Reading a minibinder's interface, step by step

The target is a transglutaminase family protein from Cytophagales.

Target sequence: MPLFYILHRTHYIYSGLVIDSANQIKLYPVNDEFQKVSQHRLVISSNPAVHTIRDYFNNLTGFFTVLAPHSHLAIDSMLAVEMLPKPAPVKSLSPSEVWKQTHSKENQLRFHDFLKAEEAKSQHEIQQAVHEILSKVQHPLDTILDLSNYIYDNFTYQKGVTSIETSVDELWQLRAGVCQDFAHLLLYMLRLMGVPGRYISGYICPGSSEWRGEGATHAWAEAWLPDTGWVGIDPTNKCIAGERHVRLASGRNFSDCTPVKGTYKGTTEHKLEVTVKFGTQAFSEEQLANPTPTFVSGNTVFEGVPRNSYMAYMQMQQQQ

Starting minibinder: MTREEEIEALYRSEIEQLMAFSREQGISPEGMERMLALHGQSDYPDHRERFRRVAREALEEAAR

Folding the sequences together gives this model.
């Protein structure tokens, strides 16, 4: 049962003074029977009051403002998480019974928010790939794992090749992307089959072998089936999510799970620096004081309109 | 209760909590509206418009 220490710093550096910032954070890890948060320290520059609510997807979500002039905003999330054993998914129903219950009116209504696939020009090509994998008679979880393996095998894990707002079409044409892109494609495929799918944001922590997406925030999918419940599927690493997959938030896509979003009045430019560090021991005070950024963005500022600079971060993540 | 009514009740609860927080912190009416807009962001237009409508109704009720 591994214990992971995670340092996640988000640092906005403004080219001049800004005022009246309003900020939303989704930096509160899930605490449940398989993932126990033993420590979580959240430190924000200027020490504002933070109000928390549960959003529509039951994510713990923080809100705070910084009214006075400021030239930077630093948000430090420091956590210790114990990962507990999760039983392997149980395939207790026949393939035909799983499909029948999954597609039932009751379950389609129950999971409405997780069944809508976006519109895509590539839908026909994607559906052909899905149908080819569906032609094999097997439990639907094994079909989903085959879709995940298809993505792993046919798409290159490559930073910086997708746009800020990557569509399924762009990923399908480029055949290259990062964990967010691969999660969104798997979700699209699930939804084409009428399988409820949800986006998971979190971290992939160090283990005995190197995996894609270590040293950064990570993304994967969960698929719901009547006999297994929600099962985490990581197409970036072609595995079922396990003890190295720490969950932060869930939703329909990345936009429901964005770690930090904000607005402010002032200059039109900012720089985003993100640091994600992992350990099996608590970080020393020196390690916490000035961690080296794992990502630095160019300047982007919108007055009065929410800006999602974390999408640029996801597209430019360094592989560790 | 219908699914739409359940969604609207959840949005209303979130909006009322943010409005109470804004009053406690002394946030301007403009700042409160920006915070509500930030929380109501969605890639799904019909859900985004539903959130905006519930927020407008809550703000109008508070102004009476």
């Amino acid at each position: 049962m591994p214990l992971f220490y995670i340092l996640h710093r988000t640092h906005y550096i403004y080219s001049g003074l800004v005022i009246d910032s309003a900020n939303q954070i989704k930096l509160y890890p899930v605490n449940d029977e398989f993932q126990k948060v033993s420590q979580h320290r959240l430190v924000i520059s200027s020490n504002p009051a933070v109000h928390t609510i549960r959003d529509y997807f039951n994510n713990l979500t923080g809100f705070f403002t910084v009214l006075a002039p400021h030239s930077h905003l630093a948000i430090d999330s420091m956590l210790a998480v114990e990962m507990l054993p999760k039983p392997a998914p149980v395939k207790s129903l026949s393939p035909s019974e799983v499909w029948k219950q999954t597609h039932s009116k009751e379950n389609q209504l129950r999971f409405h928010d997780f069944l809508k696939a976006e519109e895509a020009k590539s839908q026909h090509e994607i559906q052909q790939a899905v149908h080819e994998i569906l032609s094999k008679v097997q439990h639907p979880l094994d079909t989903i794992l085959d879709l995940s393996n298809y993505i792993y095998d046919n798409f290159t894990y490559q930073k910086g090749v997708t746009s800020i707002e990557t569509s399924v079409d762009e990923l399908w044409q480029l055949r290259a992307g990062v964990c967010q892109d691969f999660a969104h494609l798997l979700l699209y495929m699930l939804r084409l089959m009428g399988v409820p799918g949800r986006y998971i944001s979190g971290y992939i922590c160090p283990g005995s072998s190197e995996w894609r997406g270590e040293g950064a925030t990570h993304a994967w999918a969960e698929a719901w089936l009547p006999d297994t419940g929600w099962v985490g599927i990581d197409p970036t690493n072609k595995c079922i999510a396990g003890e190295r997959h720490v969950r932060l938030a869930s939703g329909r896509n990345f936009s429901d799970c964005t770690p930090v979003k904000g607005t402010y009045k002032g200059t039109t430019e900012h720089k985003l620096e993100v640091t994600v560090k992992f350990g099996t021991q608590a970080f020393s005070e020196e390690q916490l004081a000035n961690p080296t950024p794992t990502f630095v963005s160019g300047n982007t500022v919108f007055e009065g309109v929410p800006r999602n600079s974390y999408m640029a971060y996801m597209q430019m993540q360094q592989q560790q | 209760m219908t699914r739409e009514e359940e969604i609207e009740a959840l949005y209303r609860s979130e909006i009322e909590q943010l409005m109470a927080f804004s009053r406690e912190q002394g946030i301007s009416p403009e700042g409160m509206e920006r915070m509500l807009a930030l929380h109501g962001q969605s890639d799904y237009p019909d859900h985004r418009e539903r959130f905006r409508r519930v927020a407008r109704e809550a703000l109008e009720e508070a102004a009476r």

All structures and binding effects described here are computed predictions, and none should be taken as an experimental finding.

Had the starting binder carried Arg34Phe + Tyr44Trp, would it hold the target more firmly?

Prediction: No, far less firmly, so the start remains the current lead. In the binder's second helix, Arg34 forms a salt bridge with target Asp20 and hydrogen bonds to that residue's backbone and to Thr263. Phenylalanine can do none of this and rests against target Val305. Tryptophan at loop position 44 keeps tyrosine's contacts with target Lys116 and Arg252, making the lost arginine the likelier cause.

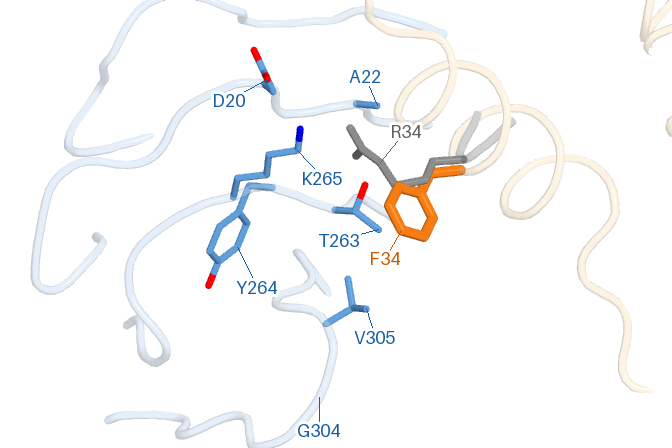
Arg34Phe, with the old side chain gray, the new one orange, and target residues including Asp20, Thr263 and Val305 blue. Here and below, any dashes link polar atoms that lie close in one sampled model; the text follows the consensus of the predictions, so the two can differ.

Is Ser42Thr + Asp43Tyr something you would regret ordering?

Prediction: Probably; binding gets worse. In the binder's loop, Ser42 hydrogen bonds to target Arg252, and Asp43 to target Asn253 and Ser255. Threonine only grazes the surface, while tyrosine lies against target Tyr56, which loses contacts with the binder's first helix. The new ring apparently cannot make up for the missing polar links.

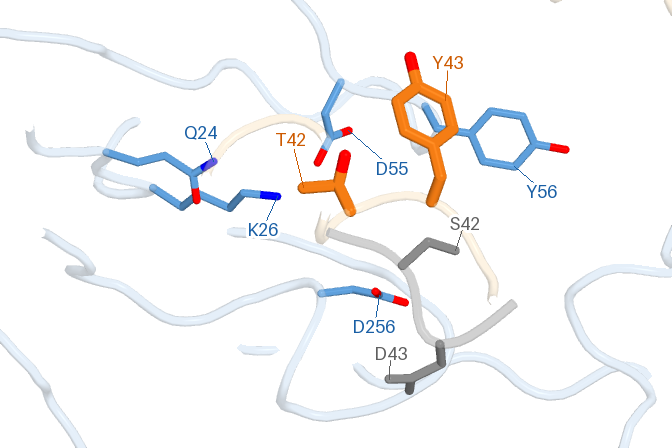
Ser42Thr + Asp43Tyr near target Gln24, Tyr56 and Asp256, with the old binder overlaid on the new pose.

Can Arg3Lys + Tyr44His be regarded as beneficial for engaging the target?

Prediction: No, it is detrimental. Arg3, in the binder's first helix, hydrogen bonds to target Tyr56 and pairs with Asp113. Lysine keeps the charge but finds no lasting partner, suggesting that arginine's reach and forked tip matter. In the loop, the smaller His44 retains target Arg252 but lets go of Lys116, which may also contribute.

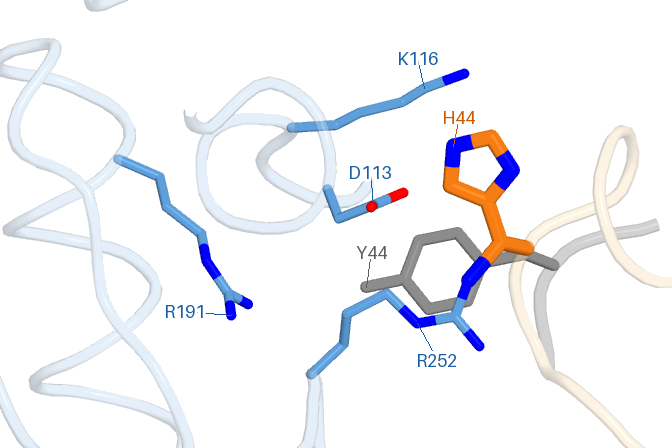
Tyr44His beside target Asp113, Lys116, Arg191 and Arg252.

Would Glu30Ala + Asp43Ser bind more weakly than the current lead, or more strongly?

Prediction: More weakly, most likely. Alanine removes the salt bridge from the binder's second helix to target Lys265. Serine in the loop still hydrogen bonds to target Asn253 but no longer to Ser255. Either lost acid could account for the decline.

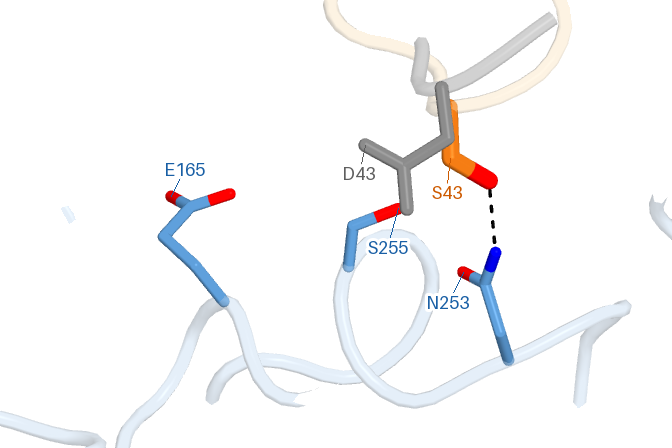
Asp43Ser with target Glu165, Asn253 and Ser255.

With Glu14His + Gln17Glu, would the binder hold on more firmly?

Prediction: Yes, more firmly. Both replacements lie in the first helix and keep contact with target Ile53. His14 also packs against target Asp55, and its hydrogen bond goes to the backbone of Arg54, where glutamate used that of Tyr56. Glu17 adds a hydrogen bond to target His51. Removing a negative charge beside Asp55 and offering His51 an acceptor could both help. The pair is carried forward in the current lead.

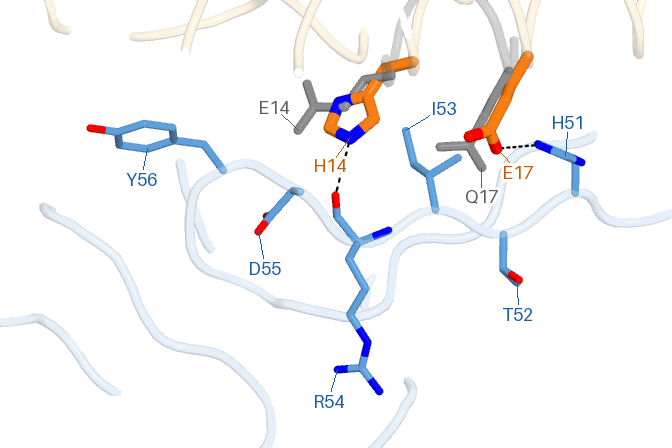
Glu14His + Gln17Glu along target residues His51 to Tyr56.

Would you regret ordering Glu17Ala + Arg34Tyr, as far as binding goes?

Prediction: Probably; binding gets much worse. The binder has no reliable placement, so only the old contacts offer clues. Alanine cannot make Glu17's hydrogen bond to target His51, and tyrosine lacks the charge that pairs Arg34 with target Asp20. Once again, an aromatic ring at position 34 accompanies a large loss.

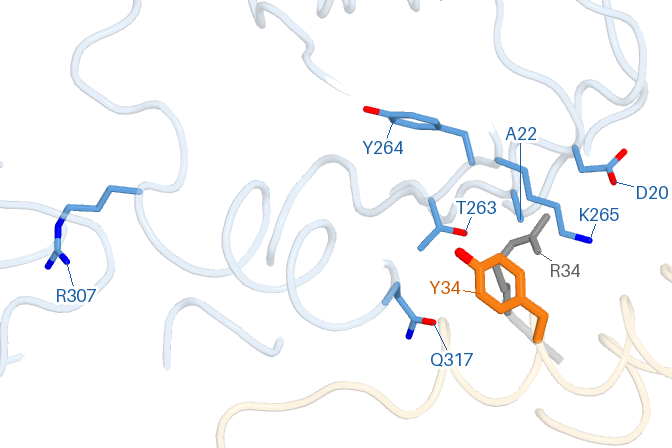
Arg34Tyr among target residues including Asp20, Thr263 and Lys265.

Does Gly26Ile + Glu30Tyr benefit engagement of the target?

Prediction: No, it is highly detrimental, and the bound arrangement becomes uncertain. In the current lead, Gly26 sits in the loop after the first helix, just brushing target Leu67, while Glu30 lies against target Lys265. Those modest contacts hardly explain the loss, though the turn may need glycine's backbone freedom.

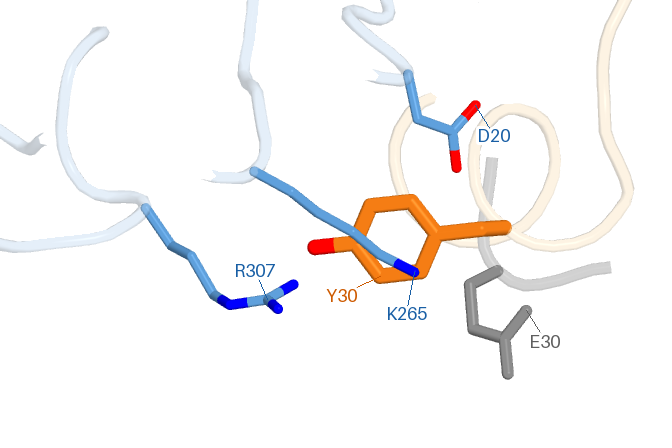
Glu30Tyr overlaid on the earlier pose, near target Asp20, Lys265 and Arg307.

Would Glu17Asp + Gln25Val make binding weaker or stronger?

Prediction: Much weaker, most likely. No dependable complex emerges. In the current lead's first helix, Glu17 meets target His51 and Ile53, and Gln25 touches target Ala49. Aspartate may be too short to reach His51, and both new residues generally suit a helix less well than those they replace.

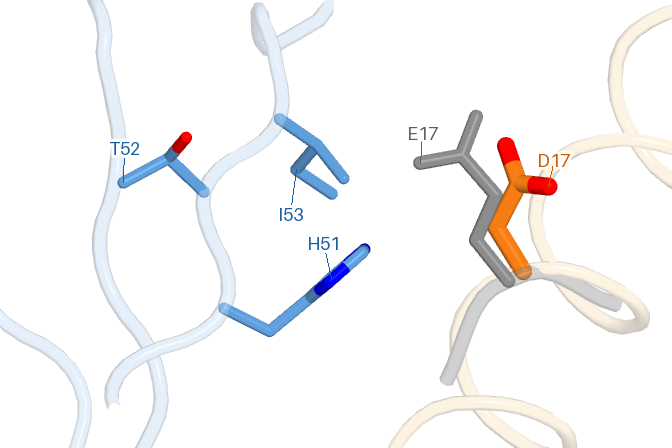
Glu17Asp overlaid on the earlier pose, beside target His51, Thr52 and Ile53.

Had Leu10Tyr + Gln25Trp been introduced, would the grip be firmer?

Prediction: No, far less firm. These first-helix positions originally rest against target Tyr56 and Ala49, respectively. Larger aromatic side chains might crowd the helix away from the surface, but the variant's placement is too uncertain to show this.

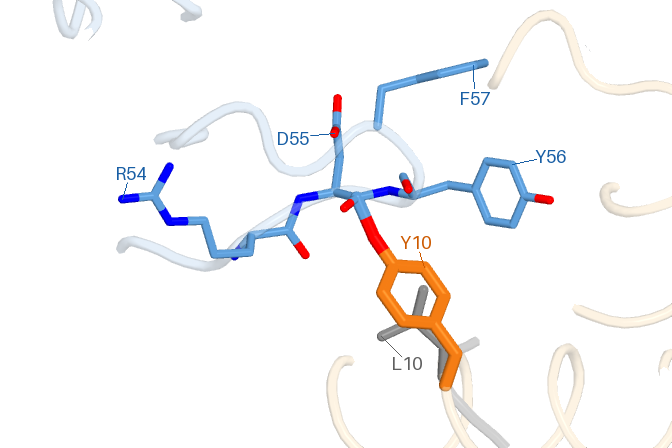
Leu10Tyr with target Arg54, Asp55, Tyr56 and Phe57.

Is Leu18Met + Leu38Ser an order you would come to regret?

Prediction: Probably; binding gets much worse, with no trustworthy bound structure. Binder Leu18, in the first helix, contacts target Phe63. Leu38, in the second, covers target strand residues Ala22, Asn23, Gln24, Lys261 and Gly262. A small, polar serine would plausibly leave much of that patch bare.

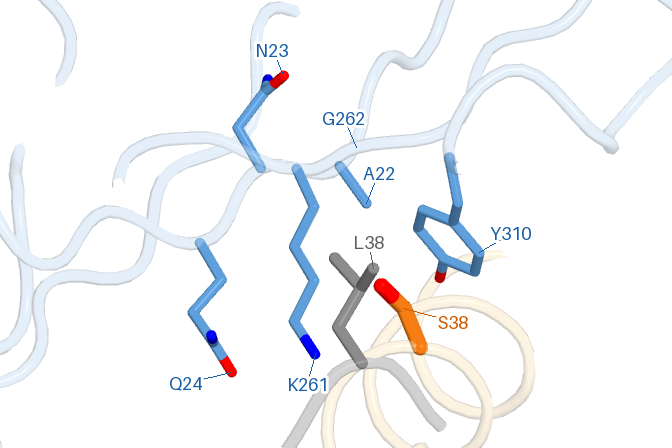
Leu38Ser overlaid on the earlier pose, near target Ala22, Gln24, Lys261 and Gly262.

Can Gln25Arg + Leu38Val be counted as helpful for binding?

Prediction: No, it is detrimental. Arg25 keeps glutamine's contact with target Ala49. Val38 still touches target Lys261 and Gly262 but loses Ala22, Asn23 and Gln24. This suggests that position 38 needs leucine's length as well as its hydrophobicity, although the arginine could share the blame.

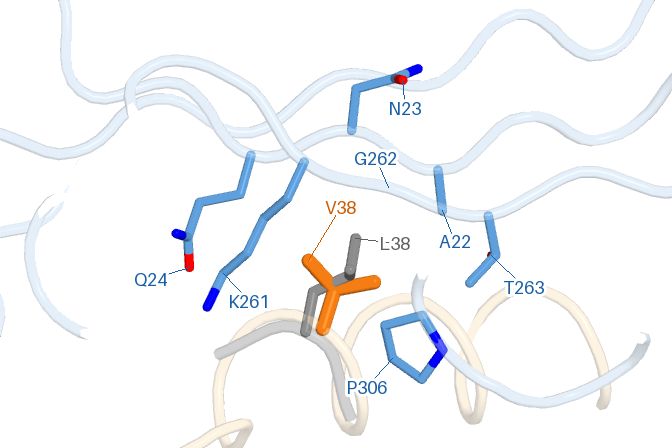
Leu38Val facing target Ala22, Asn23, Gln24, Lys261 and Gly262.

Would the Leu18Met + Met35Ala variant be a weaker or a stronger binder than the current lead?

Prediction: Weaker, most likely. Binder Leu18 and Met35 approach target Phe63 from the first and second helices. Met18 preserves its contact, but Ala35 loses the ring and only skims target Ala22. Thinner hydrophobic cover over Phe63 is a reasonable explanation. The milder loss here also points to Leu38Ser as the main problem when it accompanies Leu18Met.

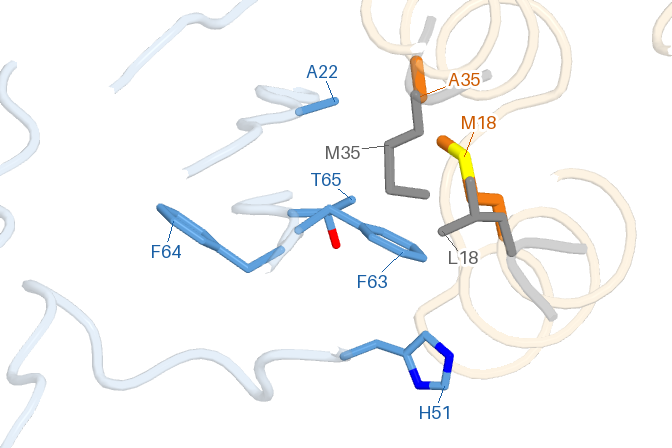
Leu18Met + Met35Ala around target Ala22, His51 and Phe63.

If the binder carried His14Ala + Asp43Leu, would it hold the target more tightly?

Prediction: No, far less tightly. Alanine gives up histidine's contacts with target Asp55 and the Arg54 backbone, and scarcely reaches Ile53. In the loop, leucine cannot hydrogen bond to target Asn253 or Ser255 and settles against Tyr56. Weakening two separate anchors together may explain the size of the drop.

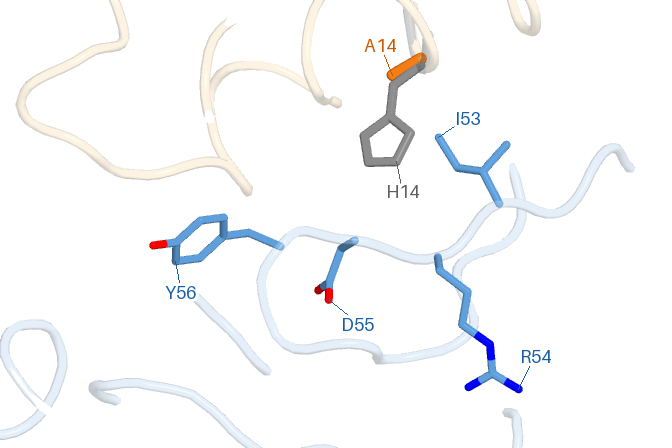
His14Ala beside target Ile53, Arg54, Asp55 and Tyr56.

Would ordering Leu10Lys + Phe21Ile be cause for regret?

Prediction: Probably; binding gets much worse. Lys10 still lies against target Tyr56. Farther along the first helix, Phe21 spans target Ala49, Val50 and His51, whereas isoleucine touches His51 and Phe63. The binder shifts, and its Arg3 and Ile7 lose their target contacts. The broad ring may help seat the helix, though the new charge could also disturb it.

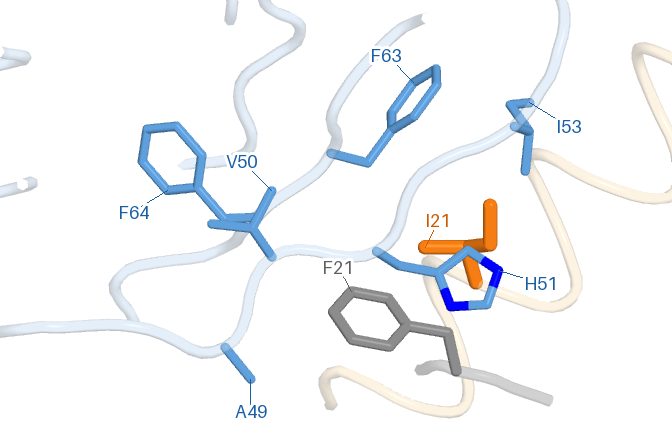
Phe21Ile among target residues including Ala49, Val50, His51 and Phe63.

Can Gln25Glu + Ile27Leu be regarded as good for target engagement?

Prediction: Yes, it is beneficial, and both replacements join the current lead. In the loop, Leu27 keeps isoleucine's contact with target Thr65 and adds Asp20, while Glu25 has only a light touch on target Ala49. Binder Phe21 gains target Phe63 and Phe64 in place of Val50, and Met35 gains target Ala22, although Glu17 loses some packing. Leucine's different branching may let this region settle better, but the step does not separate the two replacements.

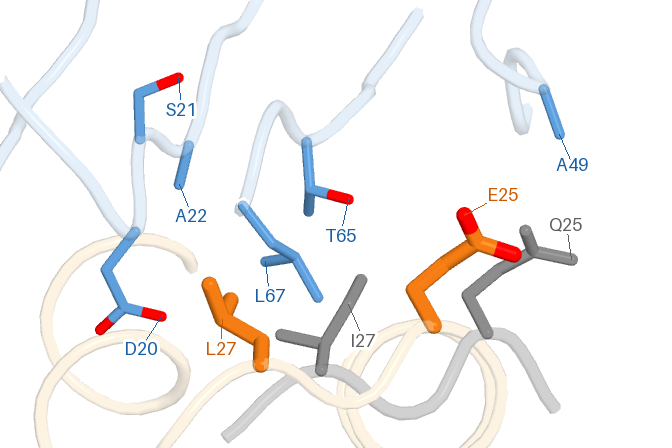
Gln25Glu + Ile27Leu near target Asp20, Ala49, Thr65 and Leu67.

The best design overall carries Glu14His + Gln17Glu + Gln25Glu + Ile27Leu. It is predicted to bind better than the start, with a confidently modelled interface.

Final sequence: MTREEEIEALYRSHIEELMAFSREEGLSPEGMERMLALHGQSDYPDHRERFRRVAREALEEAAR

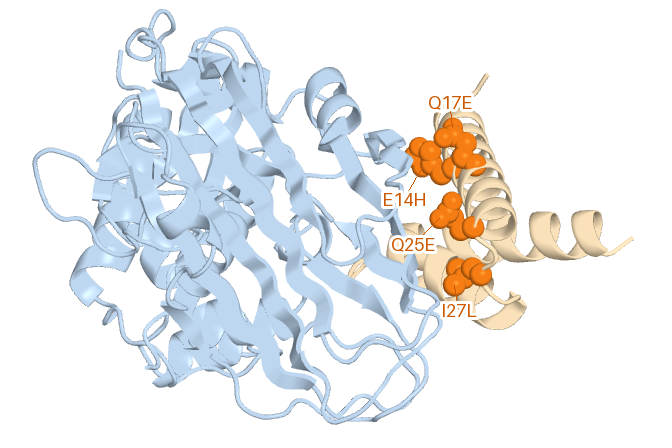
The whole final complex, with the target pale blue, the binder pale orange, and side chains that differ from the start as orange spheres.

What does this target want from a binder? Every step changes two residues, so preferences at single positions are inferences. The predictions favor a well-filled hydrophobic center, with binder Leu18, Phe21 and Met35 around target Phe63, Leu27 against target Thr65, and Leu38 spanning the target strands that carry Ala22 and Lys261. Binder Ile7 and Leu10 add packing against target Tyr56.

Around that center, they favor polar side chains of the right reach: arginines at binder positions 3 and 34 for target Asp113 and Asp20, histidine at 14 beside target Asp55, and glutamate at 17 for target His51. The binder's loop does best with Ser42, Asp43 and Tyr44 facing target Arg252, Asn253 and Ser255. The predictions argue against shrinking the central side chains, trading charged anchors for aromatic or aliphatic ones, and, more tentatively, adding bulk at the binder's Gly26 turn.